Designing a nanobody against a Streptomyces DUF2958 domain-containing protein

The target, a DUF2958 domain-containing protein from Streptomyces: MGHNRPTPVTLPNGAEWSVPADTLRTRRGHDFYPTLAQRAAIPALYGTEDIPTPEKVVHLHYFGGACMNWFVTELDPSCGLAFGWAHISDGEWGYFLLPELESISYGPGLVIERDLYWEPKPVREVPQIARVARF

The starting nanobody, numbered sequentially rather than by an antibody scheme: QVQLVESGGGLVQAGGSLRLSCAASGSISRILAEGWYRQAPGKQRELVAAITYNGSKKYADSVKGRFTISRDNAKNTVYLQMNSLKPGDTAVYYCNLSTSYNGEPQNYWGQGTQVTVSS

Predicted starting complex, target first:
Amino acid sequence: MGHNRPTPVTLPNGAEWSVPADTLRTRRGHDFYPTLAQRAAIPALYGTEDIPTPEKVVHLHYFGGACMNWFVTELDPSCGLAFGWAHISDGEWGYFLLPELESISYGPGLVIERDLYWEPKPVREVPQIARVARF
Amino acid sequence: QVQLVESGGGLVQAGGSLRLSCAASGSISRILAEGWYRQAPGKQRELVAAITYNGSKKYADSVKGRFTISRDNAKNTVYLQMNSLKPGDTAVYYCNLSTSYNGEPQNYWGQGTQVTVSS
């Protein structure tokens, strides 16, 4: 567990990426984390505090099964701590840890997946958030 | 259940200091972030200061150099030291505890403590 610490990678914006590597990549069939350029485009934690909530950009979408969704607006590249909208039961803004999501497995058929077709867009354009959240 | 108990608010003259405390109790899962937010009448709640589980700190620009967030892990208590207070710091201050359990985020908020800075 602790003997294989990931080698840090410098992102295009100069930030250091030291989040643990995928453990379920083979089962998932795709990379859990986006490209280095996409990671560099995501604001650091608290980096959107001056942006009104409807205008904050959702850079990543993760999902599990039909009902679980995580939408990422901010990300700490040193550890993979994200801020965004998480909808597992009622939907809420909060923190979640991407390596924790990467490791989730519910039997042979369910892992958490990165939405490979996601295009960054403001919160007001995400129906799953806009329908429930108050602005 | 998690309970947050805030203390240390009150009335203070401009230039003075206050120290807010937020003690957490109950069945606390993995803590990911803790913070202080404030809300003045007619305004939206805004971040004042936060500290993540790995020790990273963030401050609102309006309080940098004047406020310091710190954490005592043994007591499950987070503090906000507020120095050089200004009338514009008048607000209700809320502590926030963000946790995770098996990927499910949970947020807990304190009841709020009033800080009033007279000119």
């Amino acid at each position: 567990m602790g003997h294989n610490r990931p080698t840090p990678v410098t992102l295009p914006n100069g930030a250091e990426w030291s989040v643990p590597a995928d453990t379920l990549r083979t089962r998932r069939g795709h990379d859990f984390y986006p490209t280095l350029a996409q990671r560099a485009a995501i604001p650091a934690l608290y980096g959107t505090e001056d942006i009104p909530t409807p205008e904050k950009v959702v850079h990543l979408h993760y999902f599990g099964g039909a009902c679980m969704n995580w939408f990422v607006t901010e990300l700490d590249p040193s550890c993979g701590l994200a801020f965004g909208w998480a909808h597992i039961s009622d939907g809420e803004w909060g923190y979640f840890l991407l390596p924790e999501l990467e490791s989730i497995s519910y039997g042979p058929g369910l892992v958490i997946e990165r939405d490979l077709y996601w295009e960054p867009k403001p919160v007001r354009e995400v129906p799953q958030i806009a329908r429930v959240a108050r602005f | 259940q998690v309970q947050l108990v805030e203390s240390g608010g009150g009335l203070v003259q401009a230039g003075g200091s206050l120290r807010l405390s937020c003690a957490a109790s109950g069945s606390i899962s993995r803590i990911l972030a803790e913070g202080w937010y404030r809300q003045a009448p007619g305004k939206q709640r805004e971040l004042v200061a936060a500290i993540t589980y790995n020790g990273s700190k963030k401050y609102a620009d309006s309080v940098k150099g004047r406020f310091t967030i710190s954490r005592d892990n043994a007591k499950n208590t987070v503090y906000l030291q507020m120095n050089s207070l200004k009338p514009g710091d008048t607000a209700v201050y809320y502590c926030n505890l963000s946790t995770s359990y098996n990927g499910e985020p949970q947020n807990y908020w304190g009841q709020g403590t009033q800080v009033t800075v007279s000119s």

All structures and binding changes described here are computed predictions, not laboratory measurements.

What happens if the first step makes K58W, in the binder's CDR2? Result: the variant is predicted to bind worse. The original lysine lies against Y46, in a target loop, whereas the tryptophan variant cannot be placed reliably on the target. An aromatic side chain is a reasonable partner for tyrosine, but this double ring may be too bulky. The starting design remains the running best.

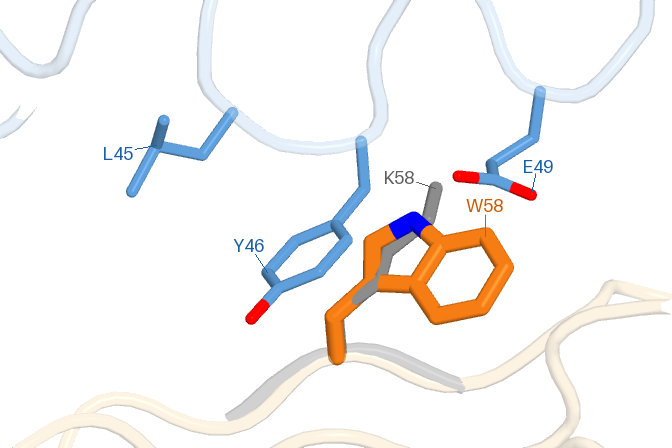
K58W, overlaid on the earlier pose near target L45, Y46 and E49, with the old side chain gray, the new one orange and target residues blue. Each close-up shows one of several predicted models, with close polar atoms joined by dashes; some don't hold up in repeat predictions, and the text doesn't count them.

How about Y53I/S98G/G103S, spread over CDR2 and CDR3? Result: the combination is expected to hurt, and is set aside. In the starting design, Y53 rests on target C79 and L81, S98 meets target Y95, and the backbone of G103 hydrogen-bonds to target W70. The variant has no dependable pose, so we cannot tell which substitution disturbs its site.

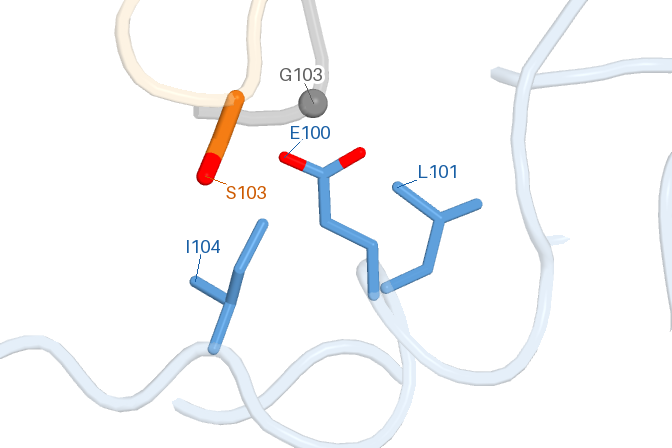
G103S, overlaid on the earlier pose near target E100, L101 and I104.

What does K58H do, back in CDR2? Result: it is predicted to bind far better, and becomes the running best. Histidine touches target Y46 just as lysine does, so the gain involves no new partner. Perhaps a compact, mostly uncharged ring fits against tyrosine better than either a flexible, charged lysine or a large tryptophan.

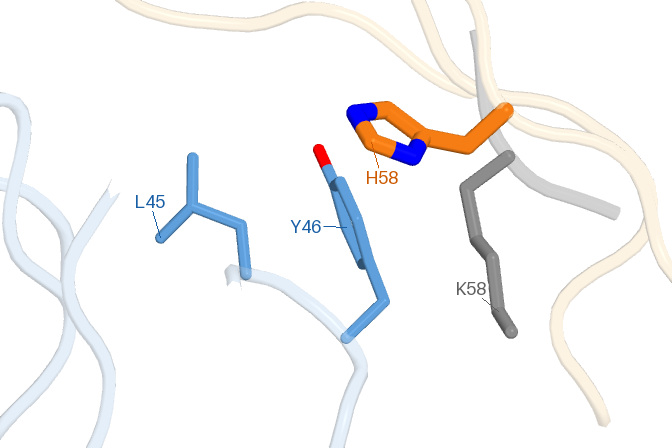
K58H beside target L45 and Y46.

What if CDR3 takes three aromatic residues, S98F/G103Y/P105W? Result: predicted binding is far worse, and the running best stands. Besides the contacts of S98 and G103, this step puts at risk the fit of P105 against target strand residues A86 and G94. No convincing pose emerges. Glycine permits unusual backbone angles and proline restricts them, so replacing both while adding bulk may distort the loop.

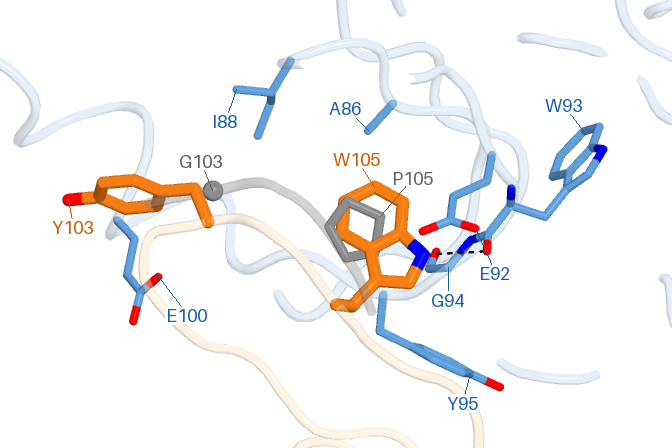
P105W and G103Y, with target A86, I88, G94, Y95 and E100 among the residues drawn.

Next comes Y53H/S98R: how do a smaller ring in CDR2 and a positive charge in CDR3 fare? Result: the pair is expected to hurt, and is dropped. The binder adopts a different pose. Y53 lies across target C79, L81 and L97, but H53 finds no lasting partner. R98 reaches target Y46, F83 and Y95, hydrogen-bonding to the last, and forms a salt bridge with target E74. It also approaches the like charge of target K56. New contacts evidently need not add up to a better interface.

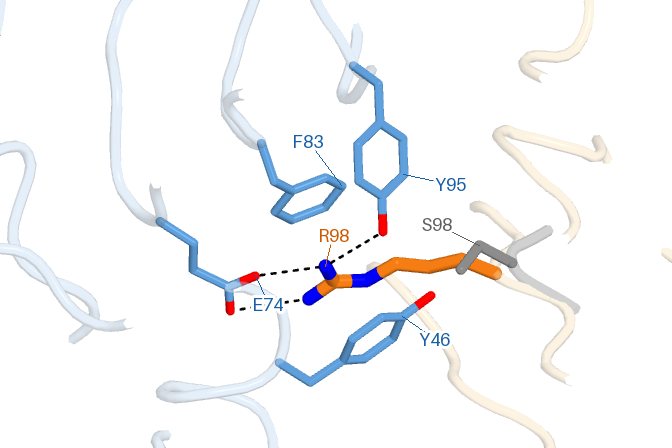
S98R near target Y46, E74, F83 and Y95, with the old binder overlaid on the new pose.

Where does S100T/N102L/E104I, all within CDR3, leave us? Result: this design is predicted to bind better, and takes over as the running best. T100 keeps the serine's hydrogen bond to E100 on a target helix. N102 has no persistent contact, while L102 grazes target E100, I104 and Y106. At binder position 104, a glutamate brushing target D90 gives way to an isoleucine resting on target I88. Trading an acid near another acid for a hydrophobic contact makes chemical sense, though the three substitutions share the credit.

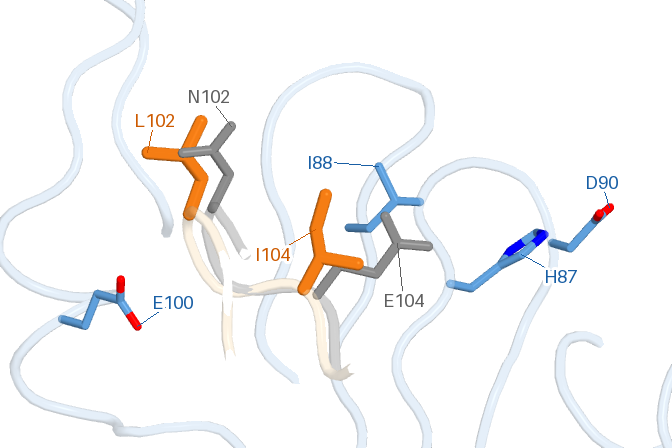
E104I and N102L with target H87, I88, D90 and E100.

What follows from L32E/S98G, in CDR1 and CDR3? Result: the model expects weaker binding, so neither is kept. L32 nestles among target L81, Y95 and F96. Glutamate loses F96 and brings a negative charge close to target E100, while G98 only skims Y95. Binder R30 gains a salt bridge to E100, but binder T100 loses its hydrogen bond there. An acid on this hydrophobic patch is a likely liability, although the glycine may contribute.

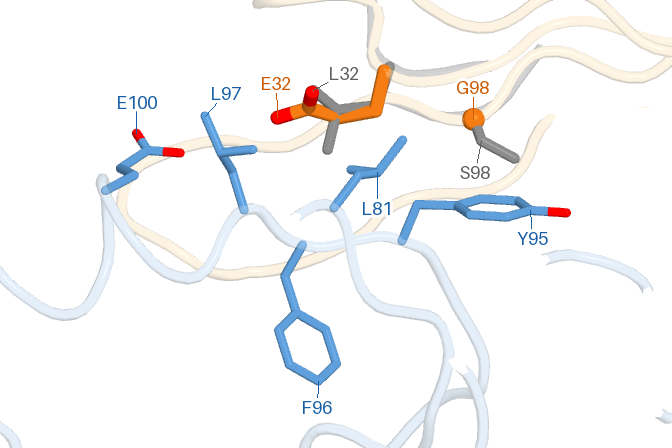
L32E and S98G with target L81, Y95, F96, L97 and E100.

And G103L/I104F/P105R, three consecutive substitutions in CDR3? Result: they are expected to hurt badly, and are discarded. The original stretch bonds to target W70 through its backbone and covers target I88, A86 and G94. With larger side chains throughout, the binder has no trustworthy placement. Both large losses so far replace G103 and P105 together, which suggests that the shape of this segment matters.

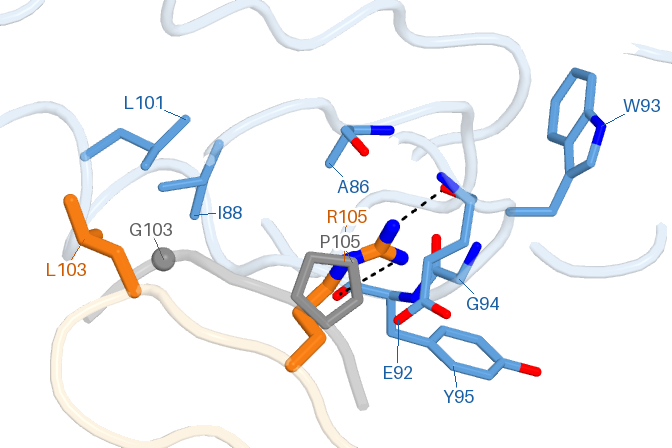
P105R and G103L, with target A86, I88, E92, Y95 and L101 among the residues drawn.

What about H58K/L102G, restoring the CDR2 lysine and removing a CDR3 side chain? Result: the variant is predicted to bind worse, leaving the running best in place. K58 still touches target Y46, and G102 exchanges the leucine's glancing contacts for a backbone hydrogen bond to target E100. Since histidine alone outperforms lysine earlier, its removal is the natural suspect, and the effect of G102 stays unresolved.

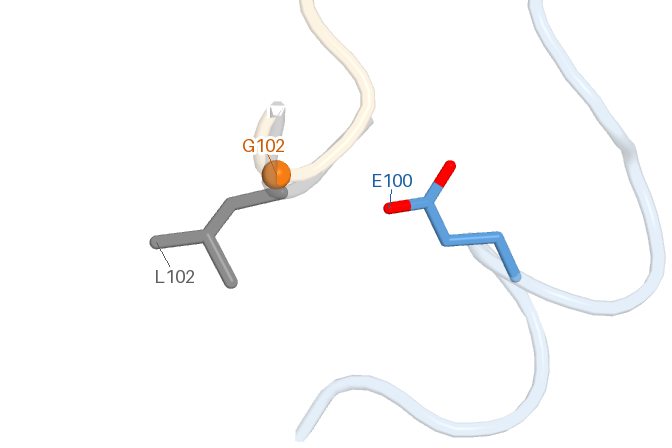
L102G beside target E100.

How does the design respond to A33V/S98N, in CDR1 and CDR3? Result: the pair is expected to help, giving a new running best. Both positions contact target Y95 before and after, and binder P105 now joins them. Meanwhile, framework L47 loses target E49, and binder N107 loses its hydrogen bonds to target E92 and the backbone of W93. Modestly larger side chains may fit around Y95 snugly enough to outweigh those losses, but neither substitution is tested alone.

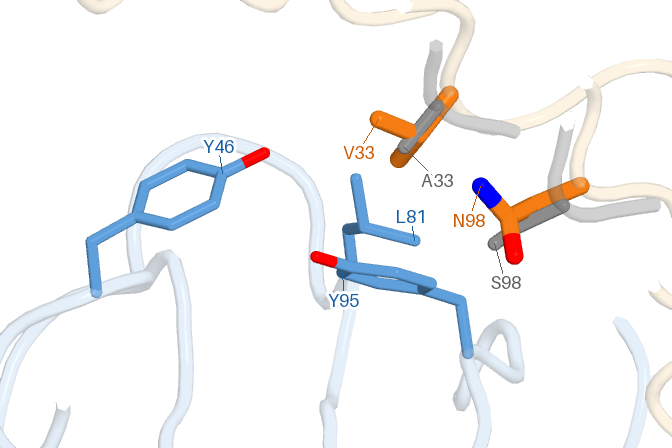
A33V and S98N with target Y46, L81 and Y95.

What comes of T100M/G103Y in CDR3? Result: predicted binding weakens, and the pair is left behind. M100 touches target F96 and E100 but lacks the threonine's hydrogen bond. G103 makes backbone hydrogen bonds to target W70 and E100, whereas Y103 keeps only the first and lays its side chain against target E100, L101 and I104. Binder R30 picks up a salt bridge to E100. The added contacts apparently do not repay the hydrogen bonds lost at this helix.

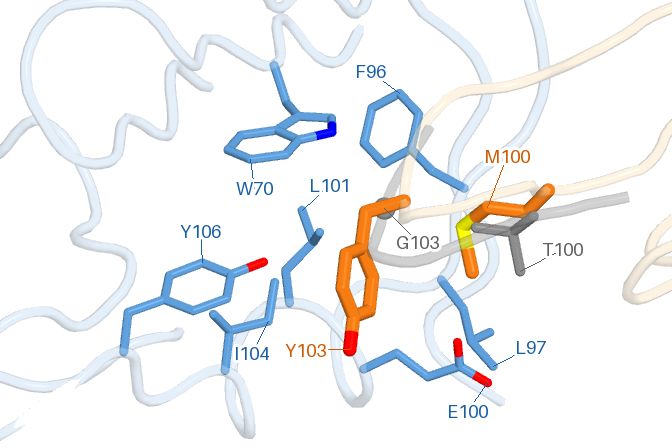
G103Y and T100M, with target W70, F96, E100, L101 and I104 among the residues drawn.

Now take V33L/I104N: what do a larger CDR1 residue and a polar CDR3 residue bring? Result: predicted binding is about the same, so the running best stays. L33 still meets target Y95, and N104 still meets target I88. In CDR2, N54 gains target C79 while Y53 loses target L81. Unless opposing effects cancel, position 33 has some spare room and binder position 104 need not be hydrophobic.

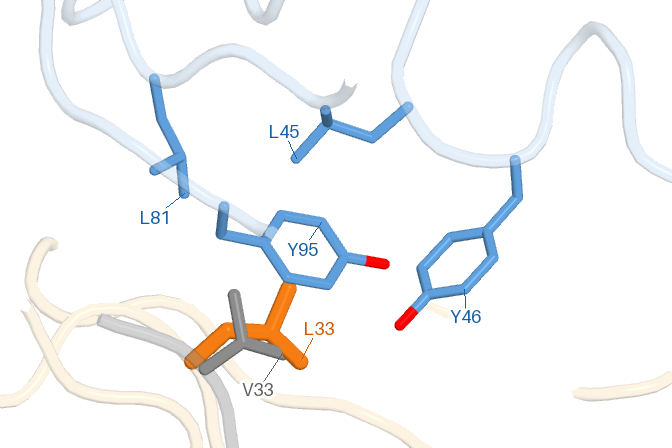
V33L with target L45, Y46, L81 and Y95.

What is the effect of R30H/A50V, in CDR1 and CDR2? Result: little change is expected, and the pair is not adopted. By now R30 only brushes target L97 and E100, so histidine gives up little by making no regular contact. V50 preserves the alanine's contact with target Y46. Position 30 looks peripheral, and position 50 seems to accept a small increase in size.

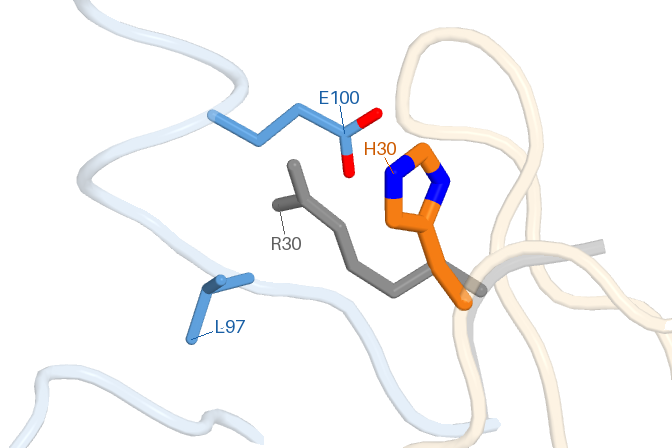
R30H near target L97 and E100.

What does Y53I do on its own in CDR2? Result: it is predicted to bind about equally well, and the tyrosine is retained. Isoleucine only grazes target C79 and L81 and loses L97. Its binder neighbor N54, however, gains hydrogen bonds to target D76 and S78 and a contact with C79, which may compensate. This hints that Y53I is not the main problem in the second step, though the background differs.

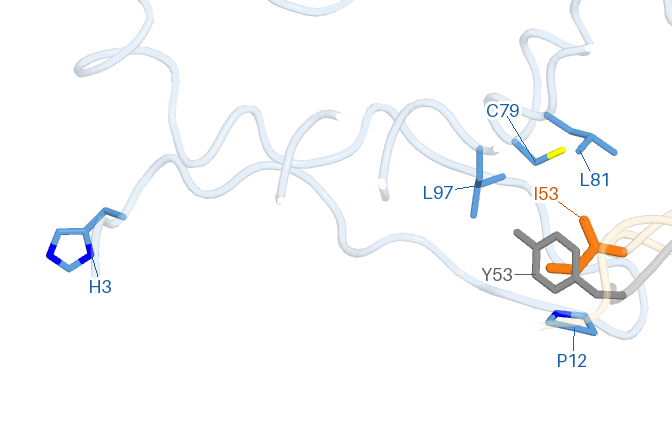
Y53I with target H3, P12, C79, L81 and L97.

How does CDR2 take T52I/H58K? Result: the substitutions are expected to hurt, and are not carried forward. I52 adds target L45 to the threonine's contact with L81, K58 remains against target Y46, and binder P105 loses target Y95. Both returns to lysine thus accompany weaker predicted binding, consistent with a preference for histidine. Any merit of I52 is hidden by the pairing.

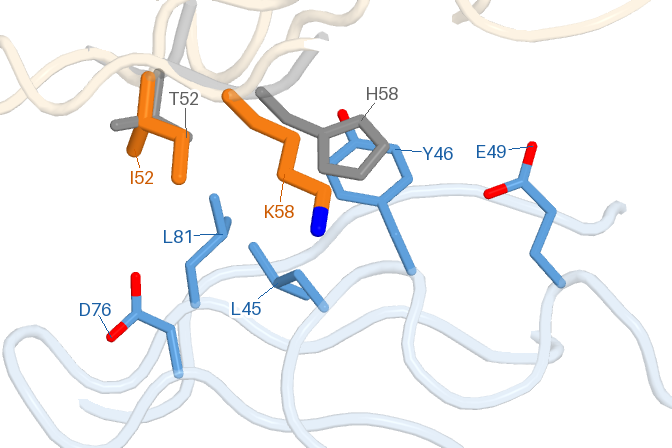
T52I and H58K with target L45, Y46, E49, D76 and L81.

What if all three CDRs change, with V33T/Y53H/N98K? Result: the variant is predicted to bind far worse, and the running best holds. T33 and K98 both still touch target Y95. H53 keeps target C79 and L81 but not L97, and binder N54 gains a hydrogen bond to target S78. These small shifts do not explain so large a drop. Placing a hydroxyl and a charge beside Y95 could be costly, since both must give up water to be buried.

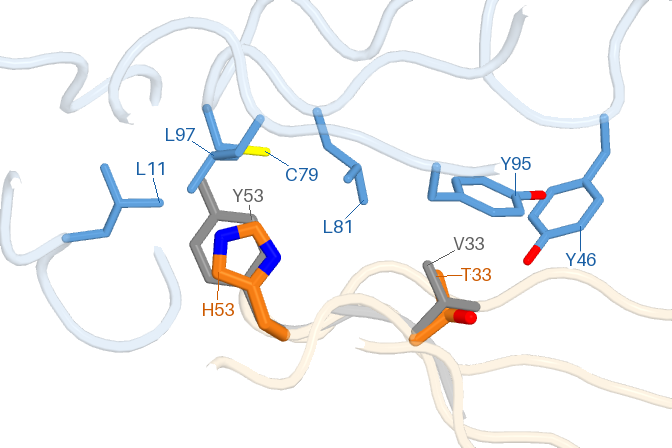
Y53H and V33T, with target C79, L81, Y95 and L97 among the residues drawn and the old binder overlaid on the new pose.

What about the single CDR2 substitution S56G? Result: it makes no appreciable difference to predicted binding, and the serine stays. S56 makes only a faint contact with target D76, and glycine makes none that persists, as befits a position at the rim of the interface.

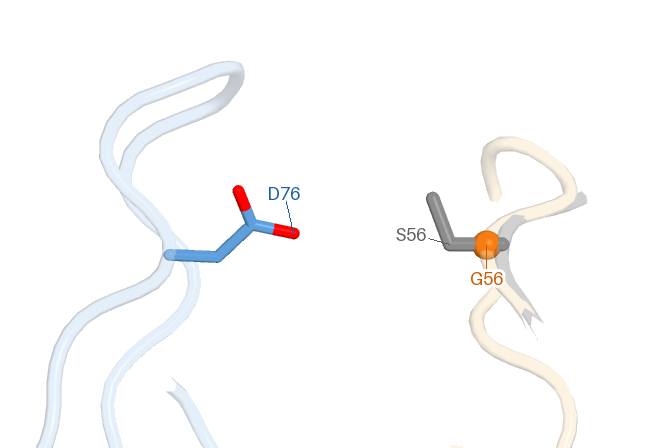
S56G near target D76.

How does A50L/N98I/T99V fare, adding hydrophobic side chains to CDR2 and CDR3? Result: it is expected to hurt greatly, and is set aside. L50 and I98 still meet target Y46 and Y95 respectively, while V99 loses the threonine's slight touch on Y95. Binder L102 and N107 gain hydrogen bonds to target E100 and E92, but binder L47 loses target Y46, and binder P105 loses target G94 and Y95. The new side chains may crowd the two tyrosines and displace neighboring binder residues.

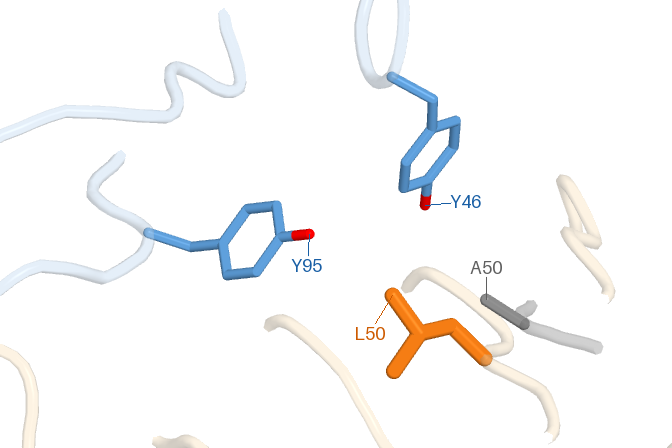
A50L with target Y46 and Y95.

The overall best is therefore the design from the tenth step, carrying A33V/K58H/S98N/S100T/N102L/E104I. Its modelled interface is confident, and it is predicted to bind far better than the starting nanobody.

Its sequence is: QVQLVESGGGLVQAGGSLRLSCAASGSISRILVEGWYRQAPGKQRELVAAITYNGSKHYADSVKGRFTISRDNAKNTVYLQMNSLKPGDTAVYYCNLNTTYLGIPQNYWGQGTQVTVSS

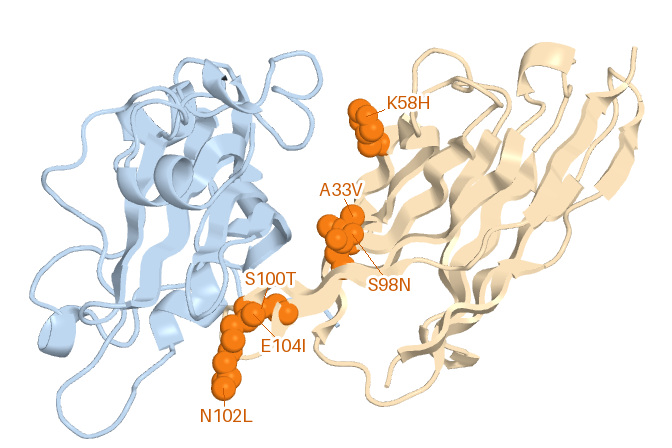
The whole final complex, with the target pale blue, the binder pale orange and side chains that differ from the start shown as orange spheres.

So what does this target want from a binder? The predictions favor a close fit around two target tyrosines. Y46 is met by binder L47, A50 and H58, and histidine at 58 is the clearest single preference, ahead of lysine and tryptophan. Y95 is surrounded by binder L32, V33, N98 and P105. Here the predictions favor hydrophobic residues at 32 and 33 and a modest, neutral, polar residue at 98. Binder T52 and Y53 cover target L81, with isoleucine tolerated at 53.

In CDR3, they favor a hydroxyl at 100 to hydrogen-bond with target E100, glycine at 103 with its backbone bonded to target W70 and E100, an uncharged residue at 104 against target I88, and proline at 105. Binder positions 30 and 56 appear less demanding. The predictions argue against an acid at 32, a charged or bulky residue at 98, and large replacements for G103 and P105, although these warnings all come from combined substitutions.